Minibinder design against the phosphatase YwlE

The target was the low molecular weight protein-tyrosine-phosphatase YwlE from Tissierellales.

Target sequence: MLKNILFVCTGNTCRSPMADGLFENMIENNKDNYSNISHTSAGIYVFGGERPTDEAIKVMAEEGIDISQYRSKGLTEKMVEDADVVFVMTKNHKNYMRNSYPSASEKIFTLKEYAYGKEDDIIDPFGEGMEVYRKVKEDIKDALEEILQKMRG

Starting binder sequence: MSREELIEKVVEVFKEVLKKHGLDNSEEIEVLDKEEAKEYSGDPAIYEEEDGALIILPMGRLKGGDFWTKVRVPKELAGKIAPDIIEKLKEVLQ

Here is the predicted structure of the unmutated complex.
């Protein structure tokens, strides 16, 4: 079973904090099957420790999940090295990551690729309204449910 | 910071990083407005091409950053240059 999971998006204020929070909620609600799993998120393009966007905080609160204390962090080579798998959101993320961390290429996947076996993107909701954020959250949630099922064997 | 000041700083970062990697292609740095960049995403990207690679960095997460910066580099250097640019931008834009 994967024991160290890294979620990556561009800014670490929308998609990857939501993915990390949804993942935490899912494994906490199913501890008998998922234990001792480390997980975190980071961004390719992070300039400081920013809060998640208001929209991300709001849509996660609709799930009963509080990510308001999360602060963005920049991706480091050590994070990539230490991860058993790196989940990115888009094909562009995957291409960027594989070019920048070529020795890790075999463990870098988009969420939808790992979940469903097809290259597809989780769109960037930044600058959009709540309906787009809800769709993005649901896309992430659905992919993570499939990933967790695969992790059970 | 104004848009023009941000562009100048970003272009200087690209120039410095390209030079660090032994390249003298600073005149090939392109700054694209929203219409020119409408086909590109809001994510950093490396697109491999037949005879090089294209680095595209969106500045839209920065105040005054309604532009993209793009440069073509040798394929083998793109994976080192793009992260170096991002790291240097963090230093300069503090």
């Amino acid at each position: 079973m994967l024991k160290n999971i890294l979620f990556v998006c561009t800014g670490n204020t929308c998609r990857s904090p939501m993915a990390d929070g949804l993942f935490e909620n899912m494994i906490e609600n199913n501890k008998d099957n998922y234990s001792n799993i480390s997980h975190t998120s980071a961004g390719i393009y992070v300039f400081g420790g920013e809060r998640p966007t208001d929209e991300a905080i709001k849509v996660m609160a609709e799930e009963g999940i509080d990510i308001s204390q999360y602060r963005s962090k920049g991706l480091t080579e050590k994070m990539v090295e230490d991860a058993d798998v790196v989940f990115v959101m888009t094909k562009n993320h995957k291409n960027y990551m594989r070019n920048s961390y070529p020795s890790a290429s075999e463990k870098i996947f988009t969420l939808k690729e790992y979940a469903y076996g097809k290259e597809d993107d989780i769109i960037d909701p930044f600058g959009e309204g709540m309906e787009v954020y809800r769709k993005v959250k649901e896309d992430i949630k659905d992919a993570l449910e499939e990933i967790l099922q695969k992790m059970r064997g | 910071m104004s848009r023009e000041e941000l562009i100048e700083k970003v272009v200087e970062v690209f120039k410095e990083v390209l030079k660090k990697h032994g390249l003298d292609n600073s005149e090939e740095i392109e700054v694209l407005d929203k219409e020119e960049a409408k086909e590109y995403s809001g994510d950093p990207a490396i697109y491999e091409e037949e005879d090089g690679a294209l680095i595209i960095l969106p500045m839209g997460r920065l105040k005054g950053g309604d532009f993209w910066t793009k440069v073509r580099v040798p394929k083998e250097l793109a994976g080192k240059i793009a992260p170096d640019i991002i790291e240097k931008l963090k230093e300069v834009l503090q």

Nothing was measured at the bench; all structures and effects on binding were computed predictions.

The first mutant combined P44W, L57V and K90Y. In the starting binder, loop residue Pro44 lay against the target's Thr10, Ile44, Tyr45 and Tyr96, while Leu57 grazed target Tyr45 and Lys90 rested on target Phe47. Predicted binding was far weaker. No reliable bound arrangement emerged, possibly because tryptophan was too large for the space around the proline.

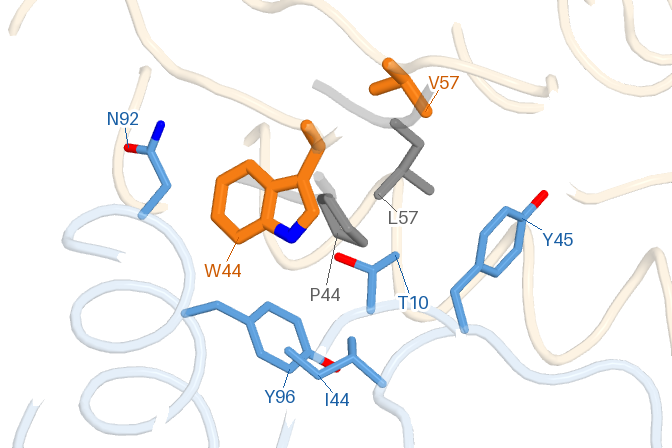
P44W and L57V near target Thr10, Ile44, Tyr45 and Tyr96, with old side chains gray, new ones orange and target residues blue. Throughout, dashed lines are the polar contacts of just the one model drawn; only those that persist from model to model count as bonds in the text.

Next came D43S, P83K and I86A. The binder's loop residue Asp43 formed a salt bridge with target Arg15 and hydrogen bonds with Thr10 and His93. On the third helix, Pro83 skimmed target Tyr96 and Ser100, and Ile86 leaned on target Tyr45 and Tyr96. The calculation strongly disfavored this mutant and could not place it with confidence. Losing both a charged anchor and hydrophobic bulk was a plausible cause.

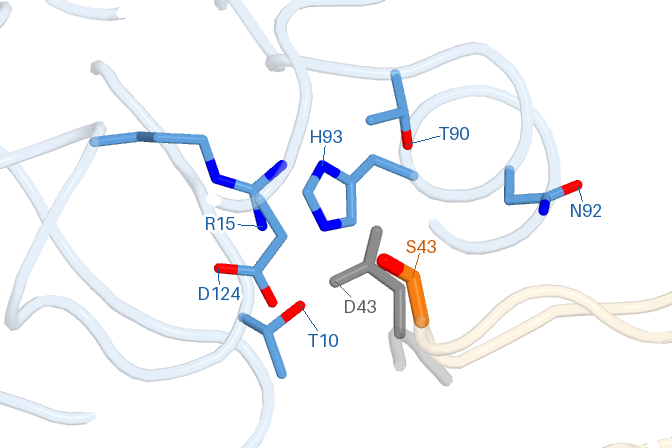
D43S with target Thr10, Arg15 and His93.

G42I, P44Y and G79N replaced the same loop proline and two glycines, Gly42 just reaching target Thr10 and Gly79 near target Asn99 and Ser100. The result was a much poorer predicted binder with no well-defined position on the target. A large aromatic ring at binder position 44 may again have crowded the site, though losing the flexible glycines could also have mattered.

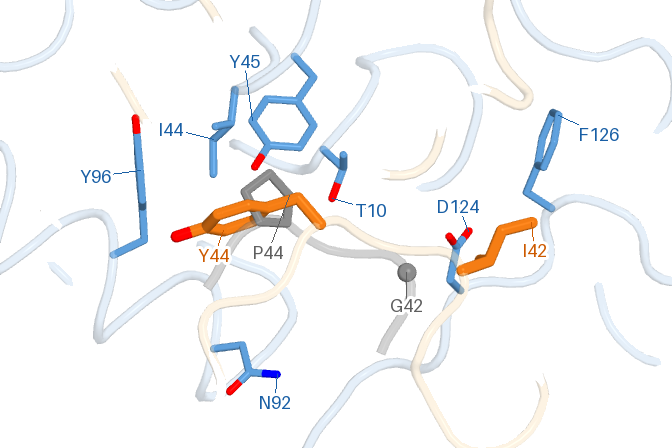
P44Y and G42I with target Thr10, Ile44, Tyr45 and Tyr96.

I56V altered a strand residue without lasting target contact, and I86L reshaped the side chain lying on target Tyr45 and Tyr96. The pair outperformed the starting design in silico and became the current lead. Leu86 kept both tyrosines and reached target Ile44, and binder Pro83 settled against Tyr96, although some contacts with target Tyr45 and Phe47 disappeared elsewhere. Leucine may have fitted this patch better or steadied the helix, but its effect was not isolated.

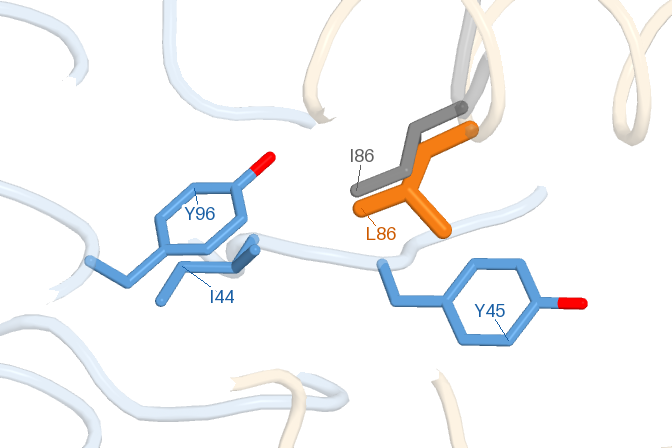
I86L with target Ile44, Tyr45 and Tyr96.

R61Q, A82V and Q94A followed. The binder's loop residue Arg61 made a salt bridge with target Asp124 and touched Thr10, Gly11 and Phe126; Ala82 met target Tyr96, and Gln94 met target Phe47. This mutant was expected to be a far weaker binder than the current lead. Gln61 traded the arginine's contacts for a hydrogen bond to the backbone of target Tyr45, Val82 stayed on Tyr96, and Ala94 lost contact. The missing salt bridge or the added bulk at position 82 could have been responsible.

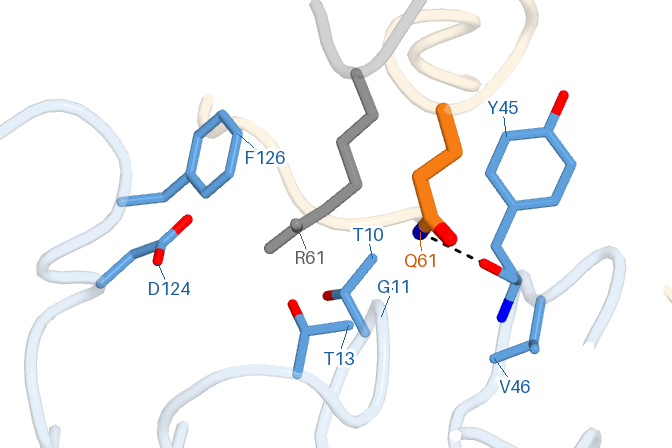
R61Q with target Thr10, Tyr45, Asp124 and Phe126.

Y47F removed the binder hydroxyl from a side chain that hydrogen-bonded to target Asn92, and L89I altered a helix residue resting on target Tyr45. Predicted binding was essentially unchanged, and neither change was kept. The binder's Phe47 still lay against Asn92, while Ile89 only brushed Tyr45, suggesting that the hydrogen bond was dispensable.

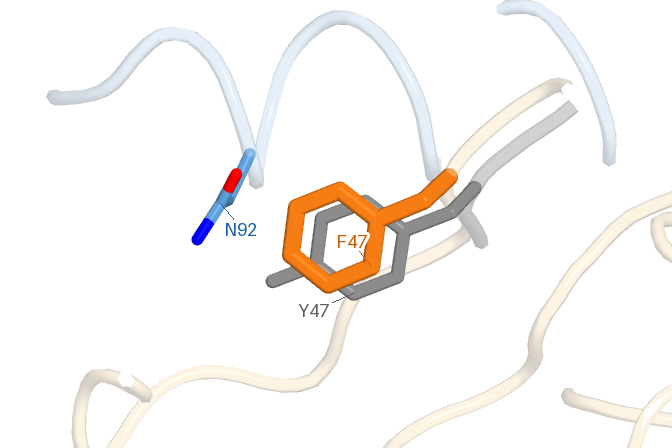
Y47F beside target Asn92.

Another mutant carried D43Q, A45T and A82I. Binder Asp43 had paired with target Arg15, while the small Ala45 and Ala82 sat against target Asn92 and Tyr96, respectively. It underperformed badly in silico, and its placement was uncertain. Removing the charge while enlarging two closely fitted residues probably disrupted the fit.

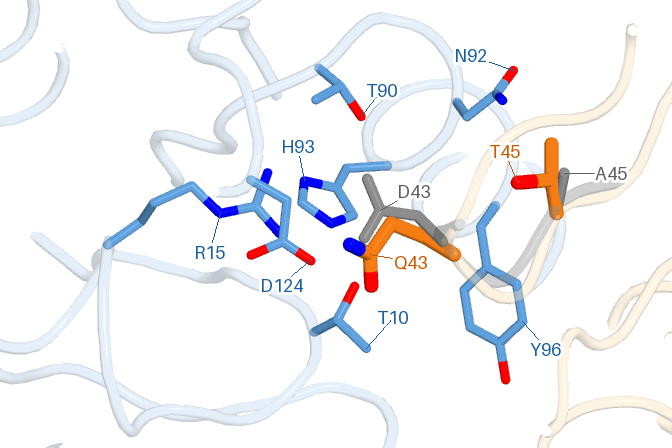
D43Q and A45T, overlaid on the earlier design's pose, with target Thr10, Arg15, Asn92 and His93.

A45G, E48P and L62S changed three binder residues: Ala45 against target Asn92, Glu48 hydrogen-bonded to target Asn99, and Leu62 against target Phe47. Predicted binding was much weaker. Gly45 scarcely reached Asn92, Pro48 lost the hydrogen bond, and neither Ser62 nor binder Lys90 now covered Phe47. Proline may have distorted the second strand, and serine offered little to an aromatic ring.

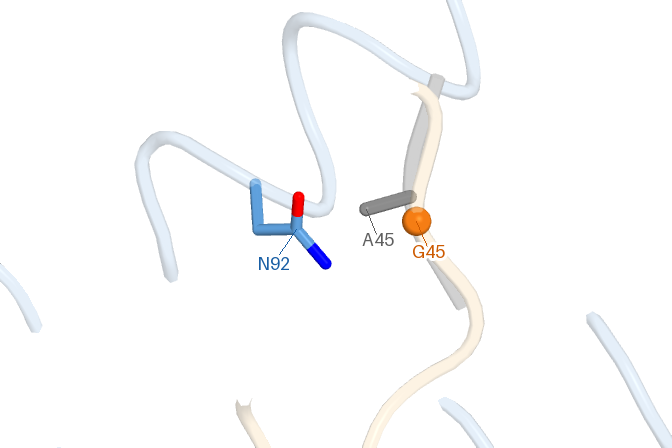
A45G beside target Asn92.

V13A, S41G and L86I were tried together. Binder Val13 had no steady partner on the target, Ser41 hydrogen-bonded to target Asn92, and Leu86 touched target Ile44, Tyr45 and Tyr96. The calculation showed no clear preference, so the current lead stayed. Gly41 gave up the hydrogen bond and Ile86 held only the tyrosines, so neither lost contact appeared essential.

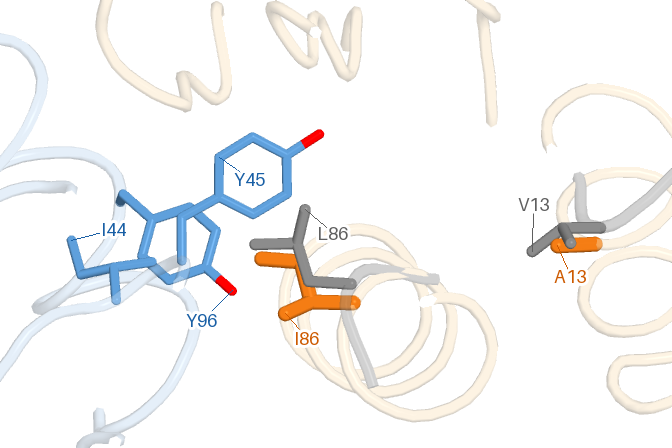
L86I and V13A, shown with target Ile44, Tyr45 and Tyr96.

S41G appeared again with D33S and K90A. Binder Asp33 lay in a loop without stable target contact, Ser41 bonded to target Asn92, and Lys90 lay along target Phe47. This was a better predicted binder and became the current lead. Ala90 still touched Phe47, while Gly41 only grazed Asn92. Alanine may have supplied the nonpolar contact without a long charged chain, but the contacts did not clearly explain the gain.

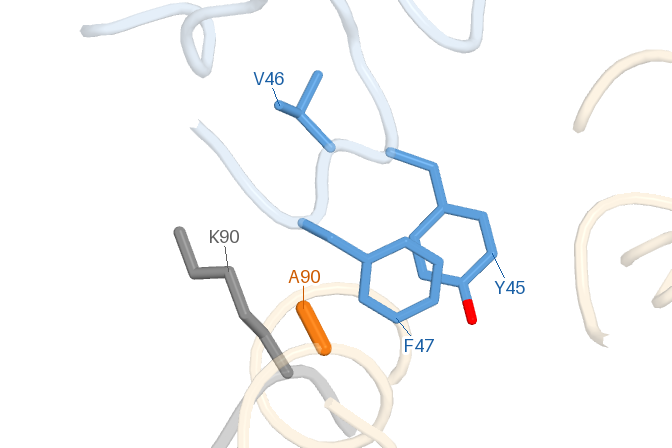
K90A with target Tyr45, Val46 and Phe47.

The next changes were A45G, Y47F and G52N. On the binder's second strand, Ala45 touched target Asn92 and Tyr47 hydrogen-bonded to it; Gly52 had no regular target contact. The mutant was favored by the calculation, and all three changes were carried forward. Gly45 made little contact, binder Phe47 rested on Asn92, and binder Asp43 gained a backbone hydrogen bond with Asn92. Trimming the strand perhaps let the loop sit closer. The earlier loss involving A45G thus more likely came from E48P or L62S.

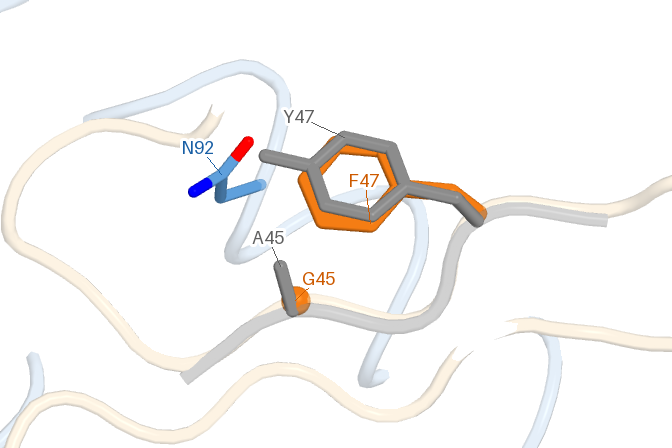
A45G and Y47F around target Asn92.

G42D, G60H and L93F replaced two loop glycines, at the fringes of target Asp124 and Phe126 respectively, and a leucine without lasting target contact. Predicted binding was stronger, making this mutant the current lead. His60 hydrogen-bonded to Asp124 and lay against Phe126, and binder Arg61 gained contact with target Tyr45. Asp42 remained marginal and Phe93 uninvolved. Histidine, a polar ring suited to both an acid and an aromatic neighbor, was the likeliest contributor, though it was not tested alone.

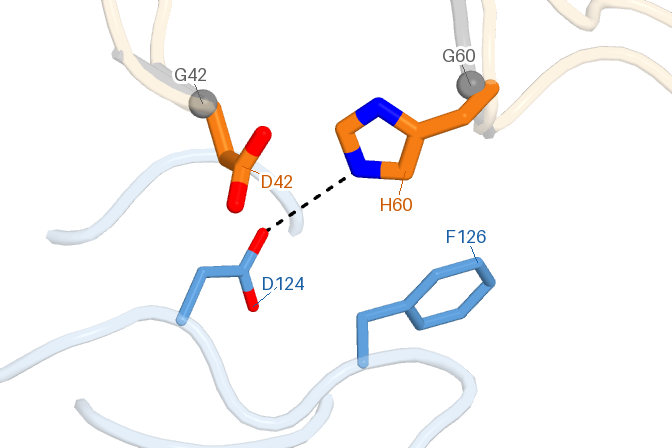
G60H and G42D with target Asp124 and Phe126.

D43N, G45Q and R61T came next. Binder Asp43 by then hydrogen-bonded to target Thr10, Thr90 and His93 besides pairing with Arg15; Gly45 bordered target Asn92, and Arg61 paired with target Asp124. The mutant was expected to be a much weaker binder, and no dependable complex was found. Asparagine kept aspartate's size without its charge, and threonine could not pair with Asp124 as arginine had, so losing both salt bridges was a likely cause.

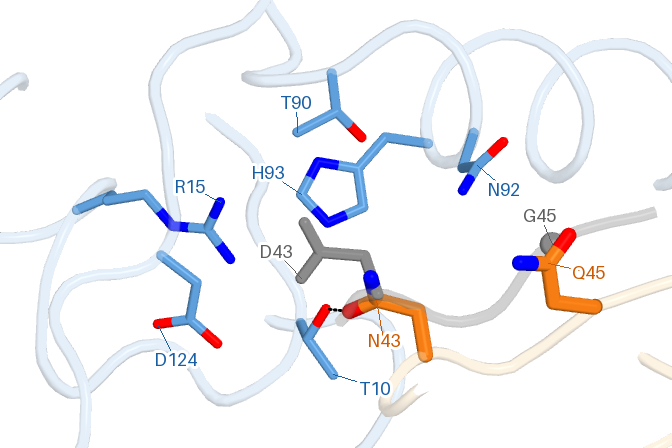
D43N and G45Q with target Arg15, Thr90, Asn92 and His93.

In the mutant with P44I, F47N and E48S, the old proline had touched target Thr10, Ile44 and Tyr96, the phenylalanine had skimmed target Asn92, and the glutamate had bonded to target Asn99. It was heavily disfavored by the calculation. The new isoleucine kept the proline's partners and added target Tyr45, but both strand residues lost contact, and binder Arg61 left target Phe126. Extra nonpolar contact apparently did not make up for the lost strand contacts or proline's rigidity.

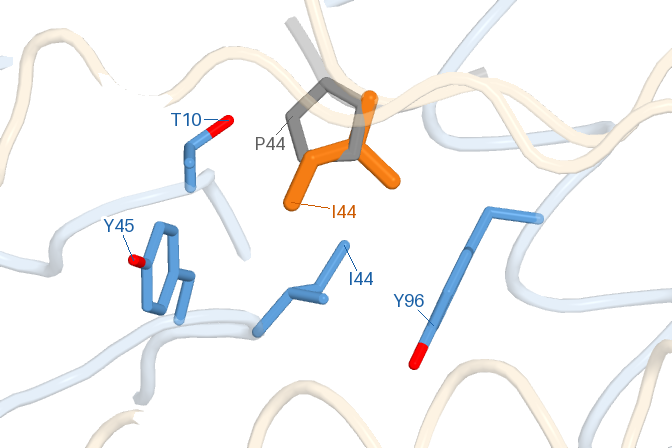
P44I with target Thr10, Ile44, Tyr45 and Tyr96.

P44V, R61P and L86A altered that proline, the arginine paired with target Asp124, and the leucine spanning target Tyr45 and Tyr96. This gave a far poorer predicted binder. Val44 retained the proline's contacts, but Pro61 lost the salt bridge and Ala86 no longer reached Tyr96. Binder His60 and Leu62 also shifted away from target Phe126 and Phe47, suggesting that Pro61 had reshaped their loop.

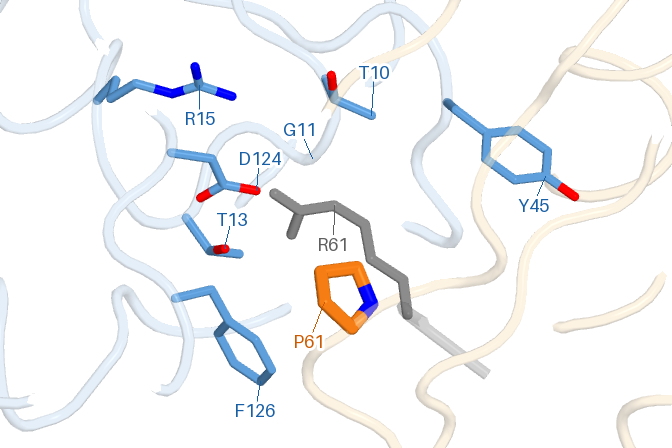
R61P with target Thr10, Tyr45, Asp124 and Phe126.

Y40T, D43E and L86D involved binder Tyr40, which shared a backbone hydrogen bond with target Asn92, Asp43 in its polar network around target Arg15, and Leu86 on the two target tyrosines. Predicted binding was far weaker, with no trustworthy bound position. Glutamate kept the charge but may have been too long, and aspartate at position 86 put a charge where a nonpolar side chain had fitted.

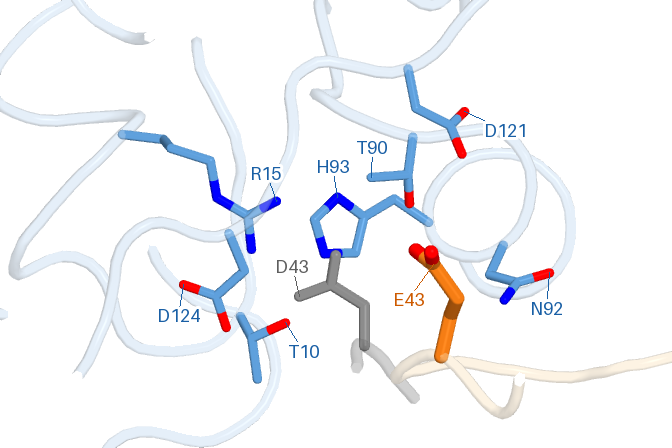
D43E with target Thr10, Arg15, Thr90 and His93.

G45A, F47Y and L86I restored three starting residues. Binder Gly45 and Phe47 had only light contact with target Asn92, and Leu86 lay on target Tyr45 and Tyr96. The mutant underperformed the current lead in silico by a wide margin. Ala45 touched Asn92, Tyr47 hydrogen-bonded to it, and Ile86 added target Ile44, but backbone hydrogen bonds from binder Asp43 to Asn92 and binder Gly79 to target Ser100 vanished. Since the swaps at positions 47 and 86 had appeared in neutral mutants, the methyl group at 45 was a reasonable suspect.

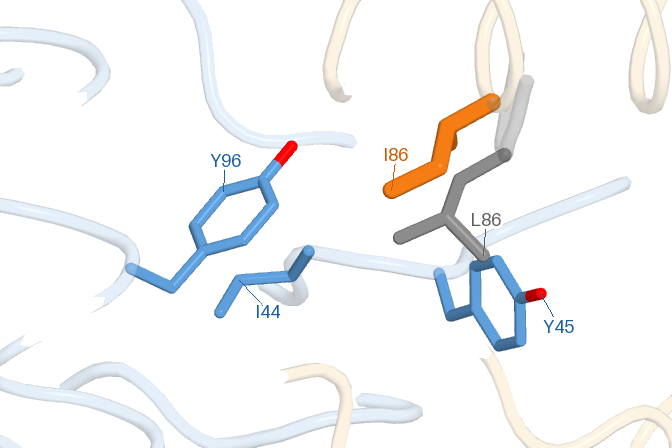
L86I with target Ile44, Tyr45 and Tyr96.

R61Q was also combined with K75R and L89I. Binder Arg61 paired with target Asp124 and touched Thr10, Tyr45 and Phe126, but lay near the like-charged Arg15. Lys75 grazed target Asn99, and Leu89 met target Tyr45. Predicted binding was about the same, and the current lead was retained. Gln61 lay against Tyr45 and hydrogen-bonded to its backbone, while the other two kept their partners. The salt bridge thus seemed replaceable here, perhaps because binder His60 now engaged Asp124; alternatively, the earlier loss with R61Q came from its companion changes.

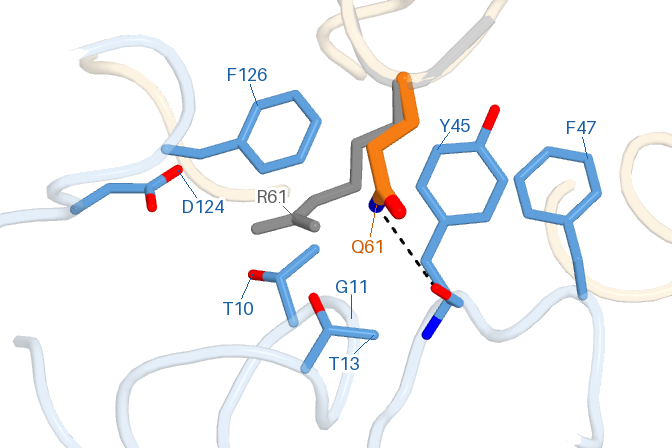
R61Q with target Thr10, Tyr45, Asp124 and Phe126.

The best design overall was the mutant that introduced G42D, G60H and L93F. It also carried D33S, S41G, A45G, Y47F, G52N, I56V, I86L and K90A, and was a far better predicted binder than the start, with a confidently modelled interface.

Final binder sequence: MSREELIEKVVEVFKEVLKKHGLDNSEEIEVLSKEEAKEYGDDPGIFEEEDNALIVLPMHRLKGGDFWTKVRVPKELAGKIAPDILEKLAEVFQ

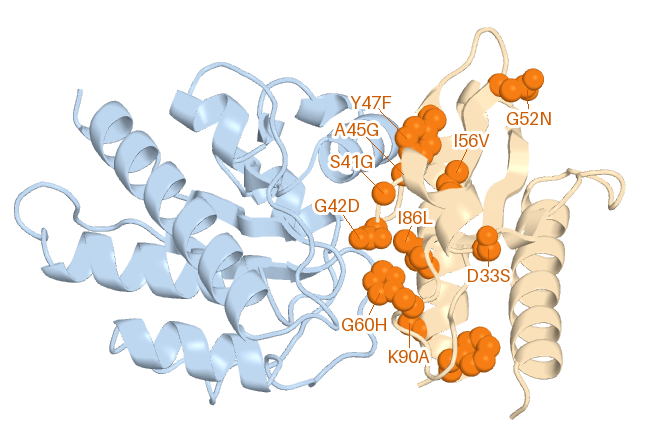
The whole final complex, with the target pale blue, the binder pale orange and side chains that differ from the start as orange spheres.

The predictions favored a binder loop with aspartate at 43, engaging target Arg15, Thr10, Thr90 and His93, followed by proline at 44 against target Thr10, Ile44 and Tyr96. Every mutant that replaced either was strongly disfavored, although each carried other changes too. Near target Asn92, the preferred combination was glycine at 45 and phenylalanine at 47, and backbone hydrogen bonding seemed to matter more than the bonds offered by binder Ser41 or Tyr47. Binder Ile46 and Glu48 held the strand against target Asn99.

Target Asp124 and Phe126 were best served in the calculations by histidine at 60 and arginine at 61, with glutamine tolerated at 61 alongside the histidine. The target's other aromatic residues favored nonpolar partners: leucine at 86, or in one background isoleucine, on Tyr45 and Tyr96; either of those at 89 on Tyr45; binder Ala82 and Pro83 on Tyr96; and binder Leu62 and Ala90 on Phe47. Changes to avoid, all inferred from combined mutants, included large rings at 44, bulkier residues at 45 or 82, proline at 48 or 61, serine at 62, and a small or charged side chain at 86.